Target, a HigB family toxin from a Shewanella type II toxin-antitoxin system: MRLLGQIKLKATQECGSDIGLWIAIWIGELSFANWKETNDVLEAYPRVEQKGANVFVFPVSDSSHRIKILLSFEKGTALIQEVYKNE

Starting binder, an antibody Fv: VH: EVQLQQSGPGLVKPSQTLSLTCAISGDFTRNNVYVDNWIRQSPSRGLEWLGRTYNNLKWYNDYAVSVKSRITINPDTSKNQFSLQLNSVTPEDTAVYYCARGYVRLKRSRLIETKYVWGQGTMVTVSS VL: QAVVTQPASVSGSPGQSITISCTGTSSDSRDYFFISWYQQHPGKAPKLIIYEVNKRPSGISYRFSGSKSGNTASLTISGLQAEDEANYYCSSSSWPGSFGGGTKVTVL

Modelled complex:
């Protein structure tokens, strides 16, 4: 997948060793992922929440941080819409 | 293919500092996230993880609770090396010391590490 | 500090299959229990033989296989050979993880 909007991750990547490392690996895995449909996402990330047809929310490790993305399976793109703390 | 080559003295006097170096060479896969570890092994304690160093925007260290007050691990990117320093050693620190490179992945949304490559080991004896 | 436990020794005859267990603690309270297995011959560094429960690195014999059920992982060595006589360590792949106490495999 082509990952867009990565700049939105920067502040959260600096929040601590485990959170930052999780995000760094997640970026690499999405960049090499060849997801064709929703089930590919859920098999790779079973704790992901689907918030719409192509909107997915990733819990970051065991933290309260969340990454919301919009996927285009047709274009092979992932747009980071929001990075937030779920408190 | 990555290779790890260890160096450092095999005999250290009590109360002194044990100092070892691990040199990293060979092919490096650009997209791997890796962590460099020190591990020791003695007949009485088996394999014991001591600590790690890794870079993610900056350098991080994690140390085992048992040695946290005495250990330092330093990366040296100019030499493609990382070091172990263990202060105030006693005969209980006598062991074979290994460096190991782990690759970190996400599996079912969790961080996991697997130590793929190990150095050859260095027998360190702490004795007068 | 995730703790894993394994038996002290296992033995088998040439050509047979043996299994080594590795049990995690309840501190791995999630269903995501992942184990690596290392083989160590005397005087040698540990060698990775199984990772992520059941995956073999390149160059590792198909005689080595891994599985898990709940918080117990298993390493199976089929077609046991003399060179399989070694110490075998399981390691939690958790962040952080730990090593088991080791299992000495004796080929009779």

The site is largely helical, with a hydrophobic patch at Leu21, Trp22 and Ile25 and acidic residues nearby at Asp18 and Glu29. Binder residues carry a VH or VL label and are numbered sequentially along each chain; unlabelled residues are the target's. All structures here are models, and their binding effects are computed, not measured.

## Round 1

We begin with glutamine in place of VH Leu57, which touches Gln13, and serine in place of VH Leu106, which lies against Trp22, Ile25, Trp26, Glu29 and Tyr45. Does this pair reduce affinity for the target?

Prediction: Yes, affinity seems to fall sharply, and the starting design remains the current lead. No reliable binding arrangement emerges. Losing two hydrophobic side chains probably weakens the grip.

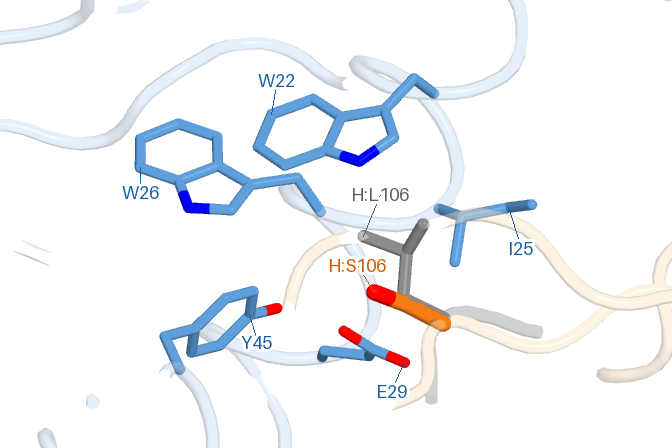
Serine in place of VH Leu106 near Trp22, Ile25 and Tyr45, with the old side chain gray, the new orange and the target blue. In every panel, a dashed line is a polar contact in that particular model; only those that persist from model to model count as bonds in the text.

## Round 2

Asparagine goes in place of VH Tyr54, valine in place of VH Leu106, lysine in place of VH Arg108 and phenylalanine in place of VL Arg30. The tyrosine touches Leu21 and VH Arg108 touches Pro46; VL Arg30 has no regular partner. Verdict?

Prediction: Strongly detrimental. The asparagine loses Leu21, the lysine only grazes Pro46, and valine keeps just Trp22 and Ile25. Reduced hydrophobic coverage is the likely cost.

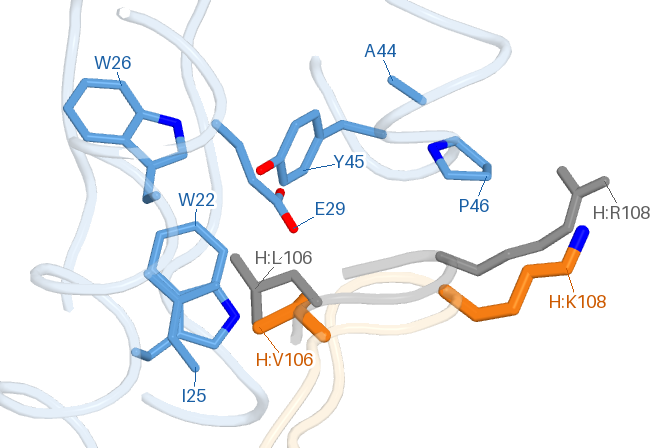
Valine in place of VH Leu106 and lysine in place of VH Arg108, with Trp22, Ile25 and Pro46.

## Round 3

Take methionine in place of VH Val33, which touches Ile25, and phenylalanine in place of VH Tyr54, beside Leu21. Does this variant lose affinity?

Prediction: No, it gains affinity and becomes the current lead. Methionine spans Leu21 and Ile25, while phenylalanine meets Ser17 and Leu21. A longer nonpolar chain and a ring without its hydroxyl plausibly suit this greasy surface.

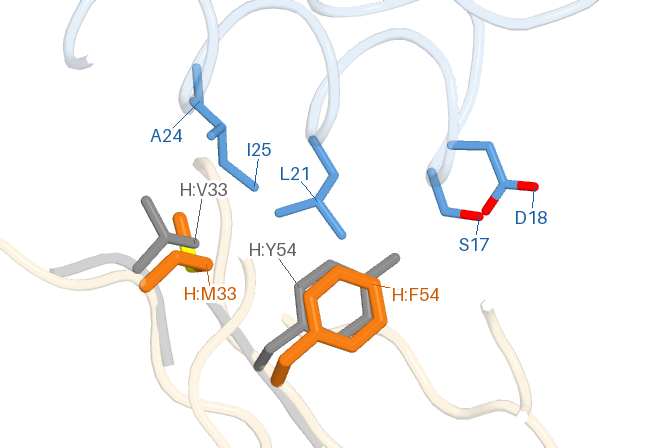
Methionine in place of VH Val33 and phenylalanine in place of VH Tyr54, with Ser17, Leu21 and Ile25.

## Round 4

Now try serine in place of VH Asn31, leucine in place of VH Arg105, asparagine in place of VH Leu106 and methionine in place of VH Leu111. The first two make little contact here; both leucines touch Trp22, and VH Leu111 also Leu21. Do these edits reduce affinity?

Prediction: Yes, affinity seems to decrease. The new asparagine hydrogen-bonds to Trp22 and Tyr45 but loses Trp26, while methionine adds Asp18 and Ile25. Polar bonds may not repay the loss of a buried leucine.

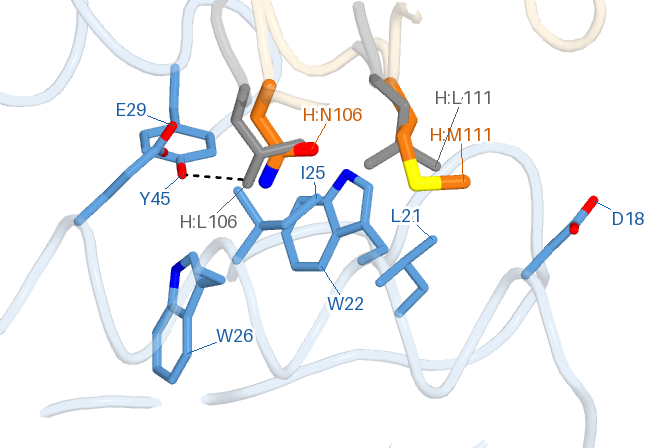
Asparagine in place of VH Leu106 and methionine in place of VH Leu111, with Trp22, Trp26 and Tyr45.

## Round 5

Consider serine in place of VH Asn56, tyrosine in place of VH Val104 and leucine in place of VL Ser29. The asparagine bonds to Gly20's backbone, the valine touches Ile25, and VL Ser29 lacks a lasting contact. Verdict?

Prediction: Beneficial, and all three edits enter the current lead. The new serine keeps the backbone bond, nestles against Gly20 and adds a hydrogen bond to Gln13. Tyrosine retains Ile25, though VL Trp95 loses its contacts. The smaller serine may let the helix sit closer.

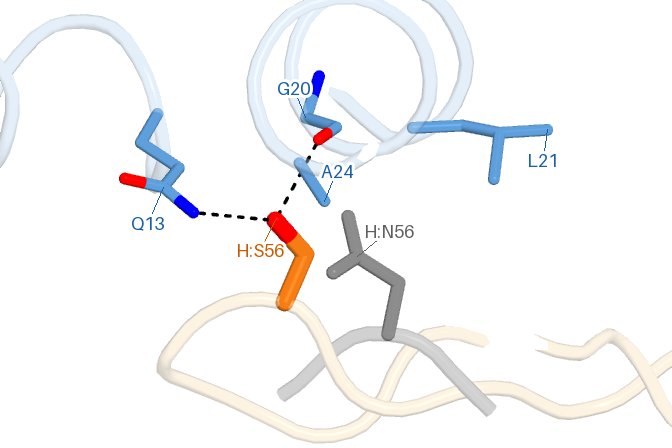
Serine in place of VH Asn56, with Gln13 and Gly20.

## Round 6

Next come leucine in place of VH Val35, which touches Leu21, and tyrosine in place of VH Leu106, amid the target's aromatic rings. Does this variant lose affinity?

Prediction: Yes, much affinity is lost. The new leucine still touches Leu21, but tyrosine keeps only Trp22 and Tyr45, and the salt bridge from VH Arg52 to Asp18 disappears. The ring may fit this recess poorly.

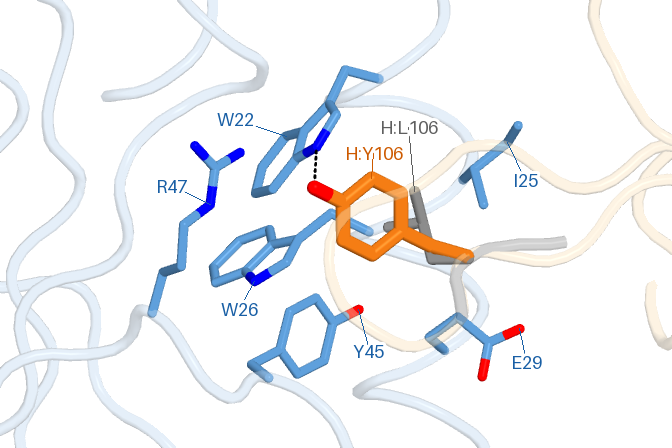
Tyrosine in place of VH Leu106, with Trp22, Trp26 and Tyr45.

## Round 7

We put histidine in place of VH Ser56, proline in place of VH Arg105 and arginine in place of VH Leu106. The serine bonds to Gln13 and Gly20, VH Arg105 now pairs with Glu29, and the leucine occupies its recess. Does this reduce affinity?

Prediction: Yes, affinity seems to drop steeply, and the binder's placement becomes uncertain. Crowding at Gly20, a lost salt bridge and charge in a hydrophobic recess are all possible causes.

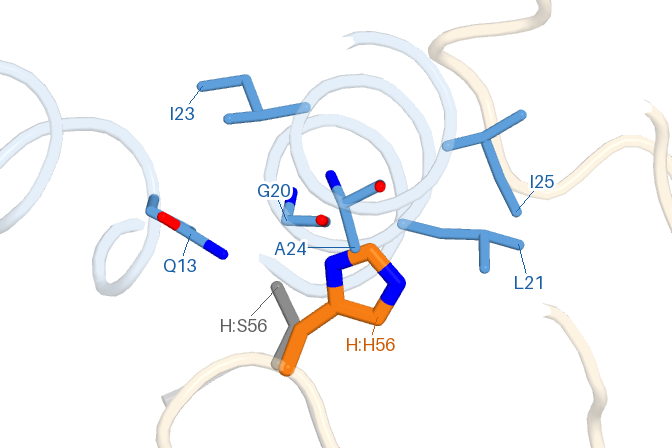
Histidine in place of VH Ser56, overlaid on the lead's pose, with Gln13 and Gly20.

## Round 8

Suppose we have tryptophan in place of VH Met33, leucine in place of VH Tyr104 and lysine in place of VH Arg105. Methionine covers Leu21, Ala24 and Ile25, tyrosine touches Ile25, and arginine pairs with Glu29. Verdict?

Prediction: Strongly detrimental. Tryptophan and leucine keep the hydrophobic contacts, but lysine misses Glu29 and VH Ser56 loses its Gln13 bond. Preserving a positive charge evidently need not preserve a salt bridge.

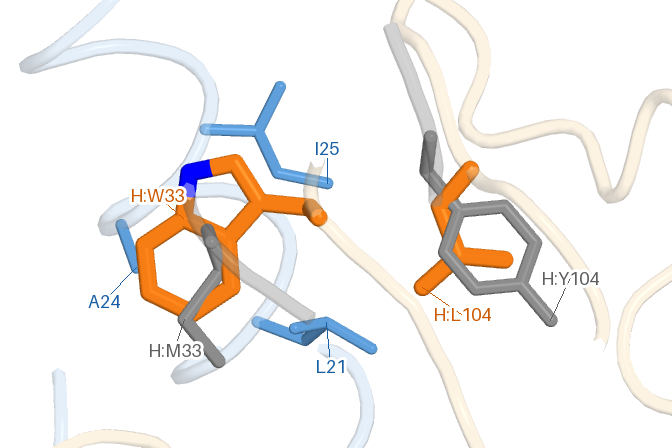
Tryptophan in place of VH Met33 and leucine in place of VH Tyr104, with Leu21, Ala24 and Ile25.

## Round 9

Here we have phenylalanine in place of VH Leu57, aspartate in place of VH Lys58 and asparagine in place of VH Arg110. Leucine touches Lys10, Gln13 and Glu14; lysine bonds to Glu14's backbone; arginine pairs with Asp62 but sits near Arg47. Does this variant lose affinity?

Prediction: Yes, a great deal. Phenylalanine keeps only Gln13, aspartate disengages, and asparagine bonds to Arg47. Losing the Asp62 bridge and placing an acid near Glu14 may outweigh relief from Arg47's repulsion.

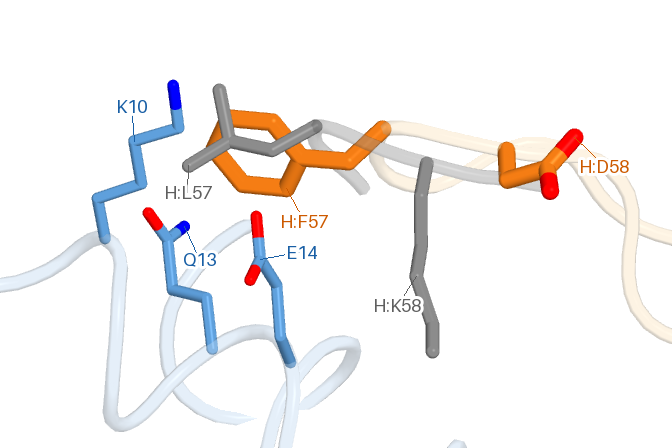
Phenylalanine in place of VH Leu57 and aspartate in place of VH Lys58, with Lys10, Gln13 and Glu14.

## Round 10

Try arginine in place of VH Tyr104, beside Ile25, and glycine in place of VH Ser109, whose backbone bonds to Trp22. Do they reduce affinity?

Prediction: Yes, affinity seems to decrease greatly. The backbone bond survives and arginine touches Leu21 and Ile25, but VH Met33 loses Leu21 and Ala24. Charge on the hydrophobic patch, or a floppier loop, could be responsible.

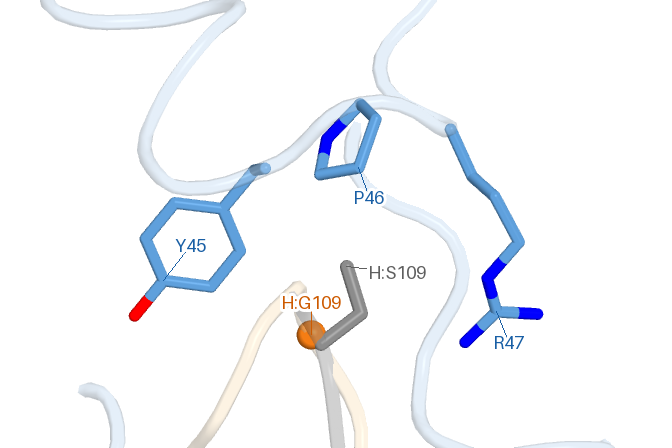
Glycine in place of VH Ser109, with Tyr45, Pro46 and Arg47.

## Round 11

Take tyrosine in place of VH Arg108, which rests on Pro46, and serine in place of VL Tyr32, which brushes Arg47. Verdict?

Prediction: Neutral, so neither edit is kept. The new tyrosine also rests on Pro46, and serine makes no lasting contact. These peripheral positions appear tolerant.

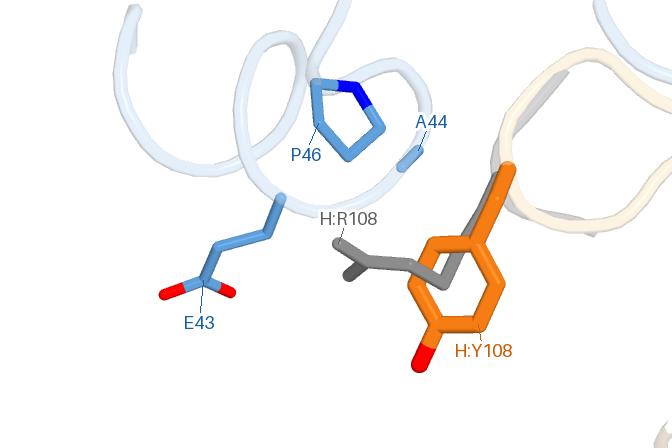
Tyrosine in place of VH Arg108, with Glu43, Ala44 and Pro46.

## Round 12

This round puts alanine in place of VH Leu57, histidine in place of VH Tyr60, phenylalanine in place of VH Arg105 and alanine in place of VH Ser109. Leucine touches Lys10, Gln13 and Glu14; tyrosine bonds to the backbone of Gln13, Glu14 and Gly16; arginine engages Glu29 and serine Trp22. Does this variant lose affinity?

Prediction: Yes, heavily, and no trustworthy complex emerges. Several anchors change together, so we cannot single one out.

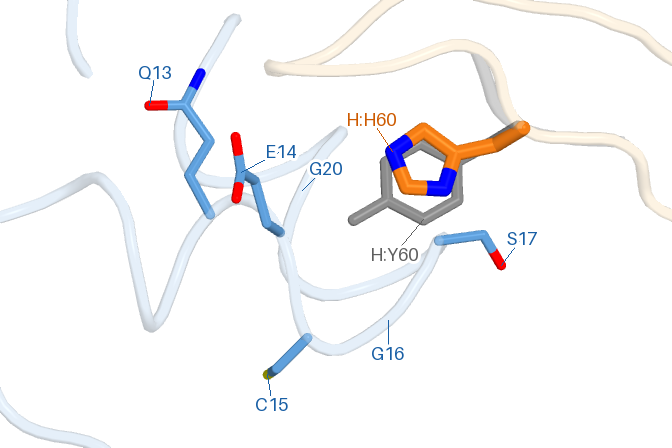
Histidine in place of VH Tyr60, overlaid on the lead's pose, with Gln13, Glu14 and Gly16.

## Round 13

Now come alanine in place of VH Phe54, tyrosine in place of VH Arg105, lysine in place of VH Leu106 and phenylalanine in place of VH Leu111. Together the old residues cover Leu21, Trp22, Ile25 and the recess, and pair with Glu29. Do the edits reduce affinity?

Prediction: Yes, affinity seems to plunge. The binder shifts, tyrosine disengages, and lysine bonds to Ala44's backbone, keeping only Tyr45 from the recess. Alanine and phenylalanine largely give up Leu21. The hydrophobic core probably unravels.

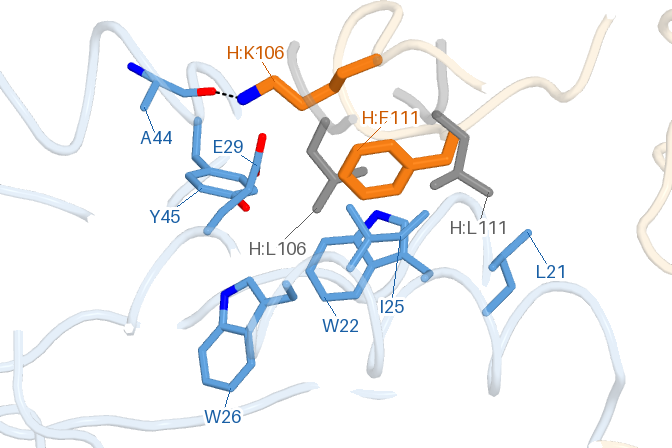
Lysine in place of VH Leu106 and phenylalanine in place of VH Leu111, with Trp22, Ala44 and Tyr45.

## Round 14

Consider asparagine in place of both VH Arg108 and VH Ser109, proline in place of VH Leu111 and tyrosine in place of VL Phe34. Arginine touches Pro46, serine bonds to Trp22, leucine covers Leu21, Trp22 and Ile25, and phenylalanine has no regular partner. Verdict?

Prediction: Beneficial, and all four join the current lead. VH Asn109 adds hydrogen bonds to Trp22 and the backbone of Pro59 and Ser61. Proline keeps leucine's contacts and may stiffen the loop. Either could help, though neither is tested alone.

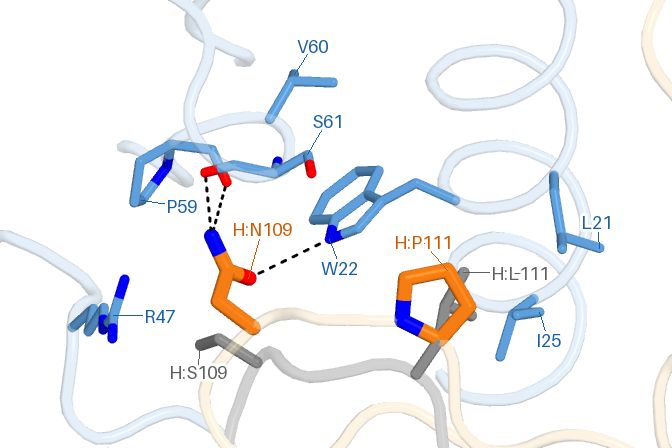
Asparagine in place of VH Ser109 and proline in place of VH Leu111, with Trp22, Pro59 and Ser61.

## Round 15

We try glycine in place of VH Asn31, histidine in place of VH Phe54 and tyrosine in place of VH Leu106. These positions touch Phe32, Ser17 and Leu21, and the recess, respectively. Does this variant lose affinity?

Prediction: Yes, the loss is large, with no dependable docking. As in round 6, tyrosine may misfit the recess, and histidine is a more polar partner for Leu21.

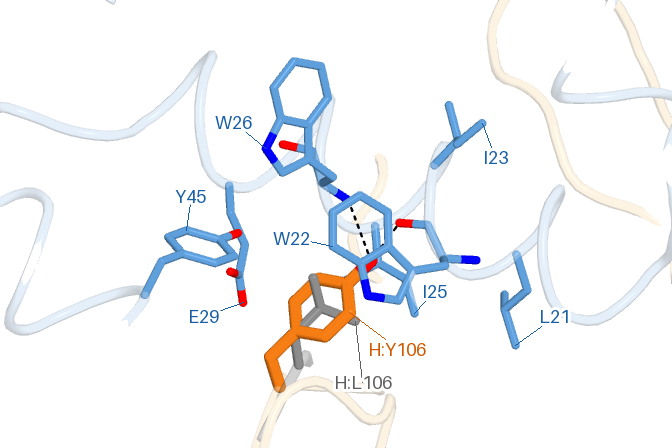
Tyrosine in place of VH Leu106, with Trp22, Ile25 and Trp26.

## Round 16

Take threonine in place of VH Arg30, tyrosine in place of VH Asn55 and phenylalanine in place of VH Leu57. Arginine lacks a partner, asparagine grazes Ala24, and leucine now touches Leu9, Gln13 and Ile23. Does this reduce affinity?

Prediction: No, affinity seems steady, and the lead stands. Phenylalanine reaches Gln6, Leu9, Lys10, Ile23 and Ile27 without apparent gain. Its tolerance here suggests that round 9 suffers from its other edits, although the lead differs.

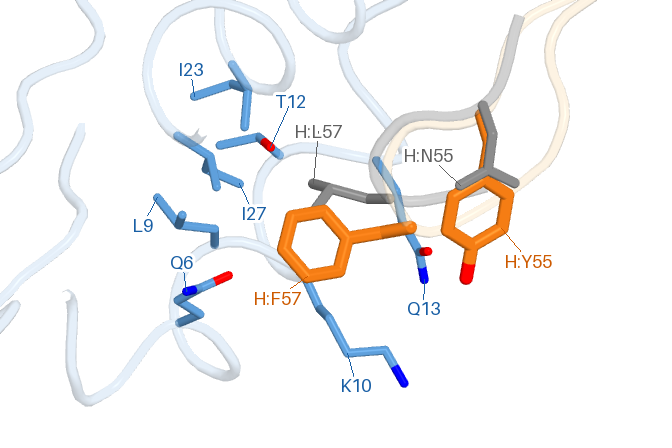
Phenylalanine in place of VH Leu57 and tyrosine in place of VH Asn55, with Leu9, Ile23 and Ile27.

## Round 17

Next are tryptophan in place of VH Phe54, valine in place of VH Leu57 and arginine in place of VH Pro111. Phenylalanine and proline both touch Leu21, while leucine reaches Leu9, Gln13 and Ile23. Verdict?

Prediction: Strongly detrimental. Arginine pairs with Asp18 but loses Trp22, and VH Arg52 loses its own Asp18 bridge. Valine touches only Lys10, and tryptophan reaches Gly20 as VH Ser56 loses it. The new contacts seem to displace existing ones.

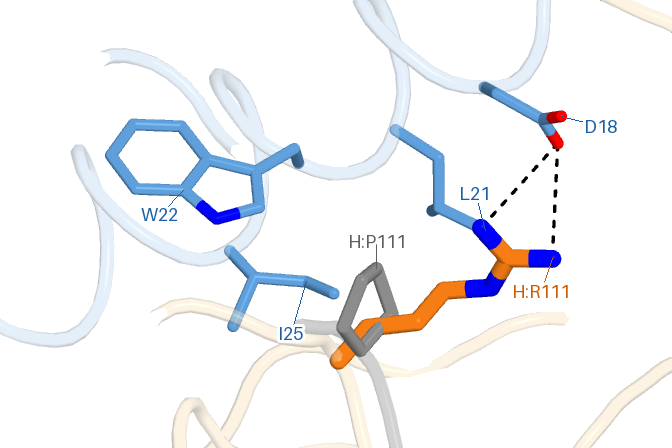
Arginine in place of VH Pro111, with Asp18, Leu21 and Trp22.

## Round 18

Consider tyrosine in place of VH Asn55, which skims Ala24, and asparagine in place of VL Val53, which has no lasting contact. Does this variant lose affinity?

Prediction: No, affinity is preserved, and the lead is unchanged. Neither position gains a contact, which probably explains the indifference.

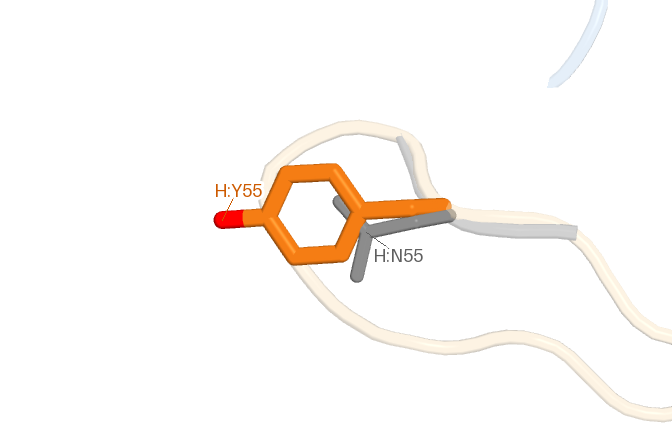
Tyrosine in place of VH Asn55, with no target residue close enough to draw.

## What the target wants

The best design comes from round 14 and carries the edits of rounds 3, 5 and 14. It is predicted to bind far better than the start, with a confidently modelled interface.

Final sequence: VH: EVQLQQSGPGLVKPSQTLSLTCAISGDFTRNNMYVDNWIRQSPSRGLEWLGRTFNSLKWYNDYAVSVKSRITINPDTSKNQFSLQLNSVTPEDTAVYYCARGYYRLKNNRPIETKYVWGQGTMVTVSS VL: QAVVTQPASVSGSPGQSITISCTGTSSDLRDYFYISWYQQHPGKAPKLIIYEVNKRPSGISYRFSGSKSGNTASLTISGLQAEDEANYYCSSSSWPGSFGGGTKVTVL

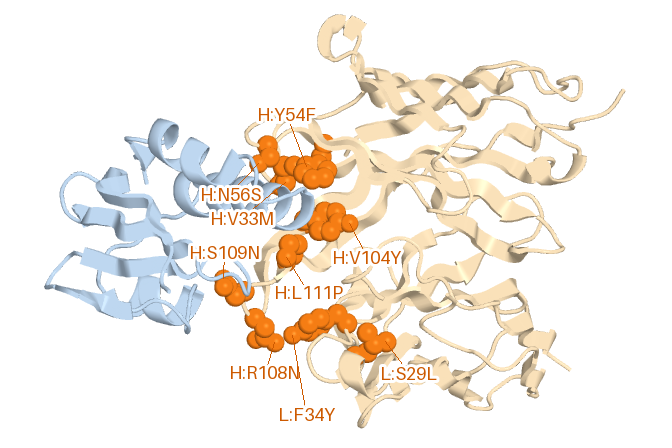
The final complex, with the target pale blue, the binder pale orange and changed side chains as orange spheres.

The predictions favor hydrophobic cover over Leu21, Trp22 and Ile25, supplied by VH Met33, Phe54, Tyr104 and Pro111. They especially favor VH Leu106 in the recess by Trp26 and Tyr45: every variant replacing it fares worse, though always alongside other edits. VH position 57 suits leucine or, in the final design, phenylalanine.

Around this core, they favor a small VH Ser56 against Gly20, backbone hydrogen bonds from VH Tyr60 and VH Asn109, and salt bridges from VH Arg52 to Asp18 and VH Arg110 to Asp62. Keeping VH Arg105 also looks prudent, although its Glu29 bridge comes and goes. They disfavor charge on the hydrophobic patch, shrinking or enlarging its well-fitted partners, and new contacts that displace established ones.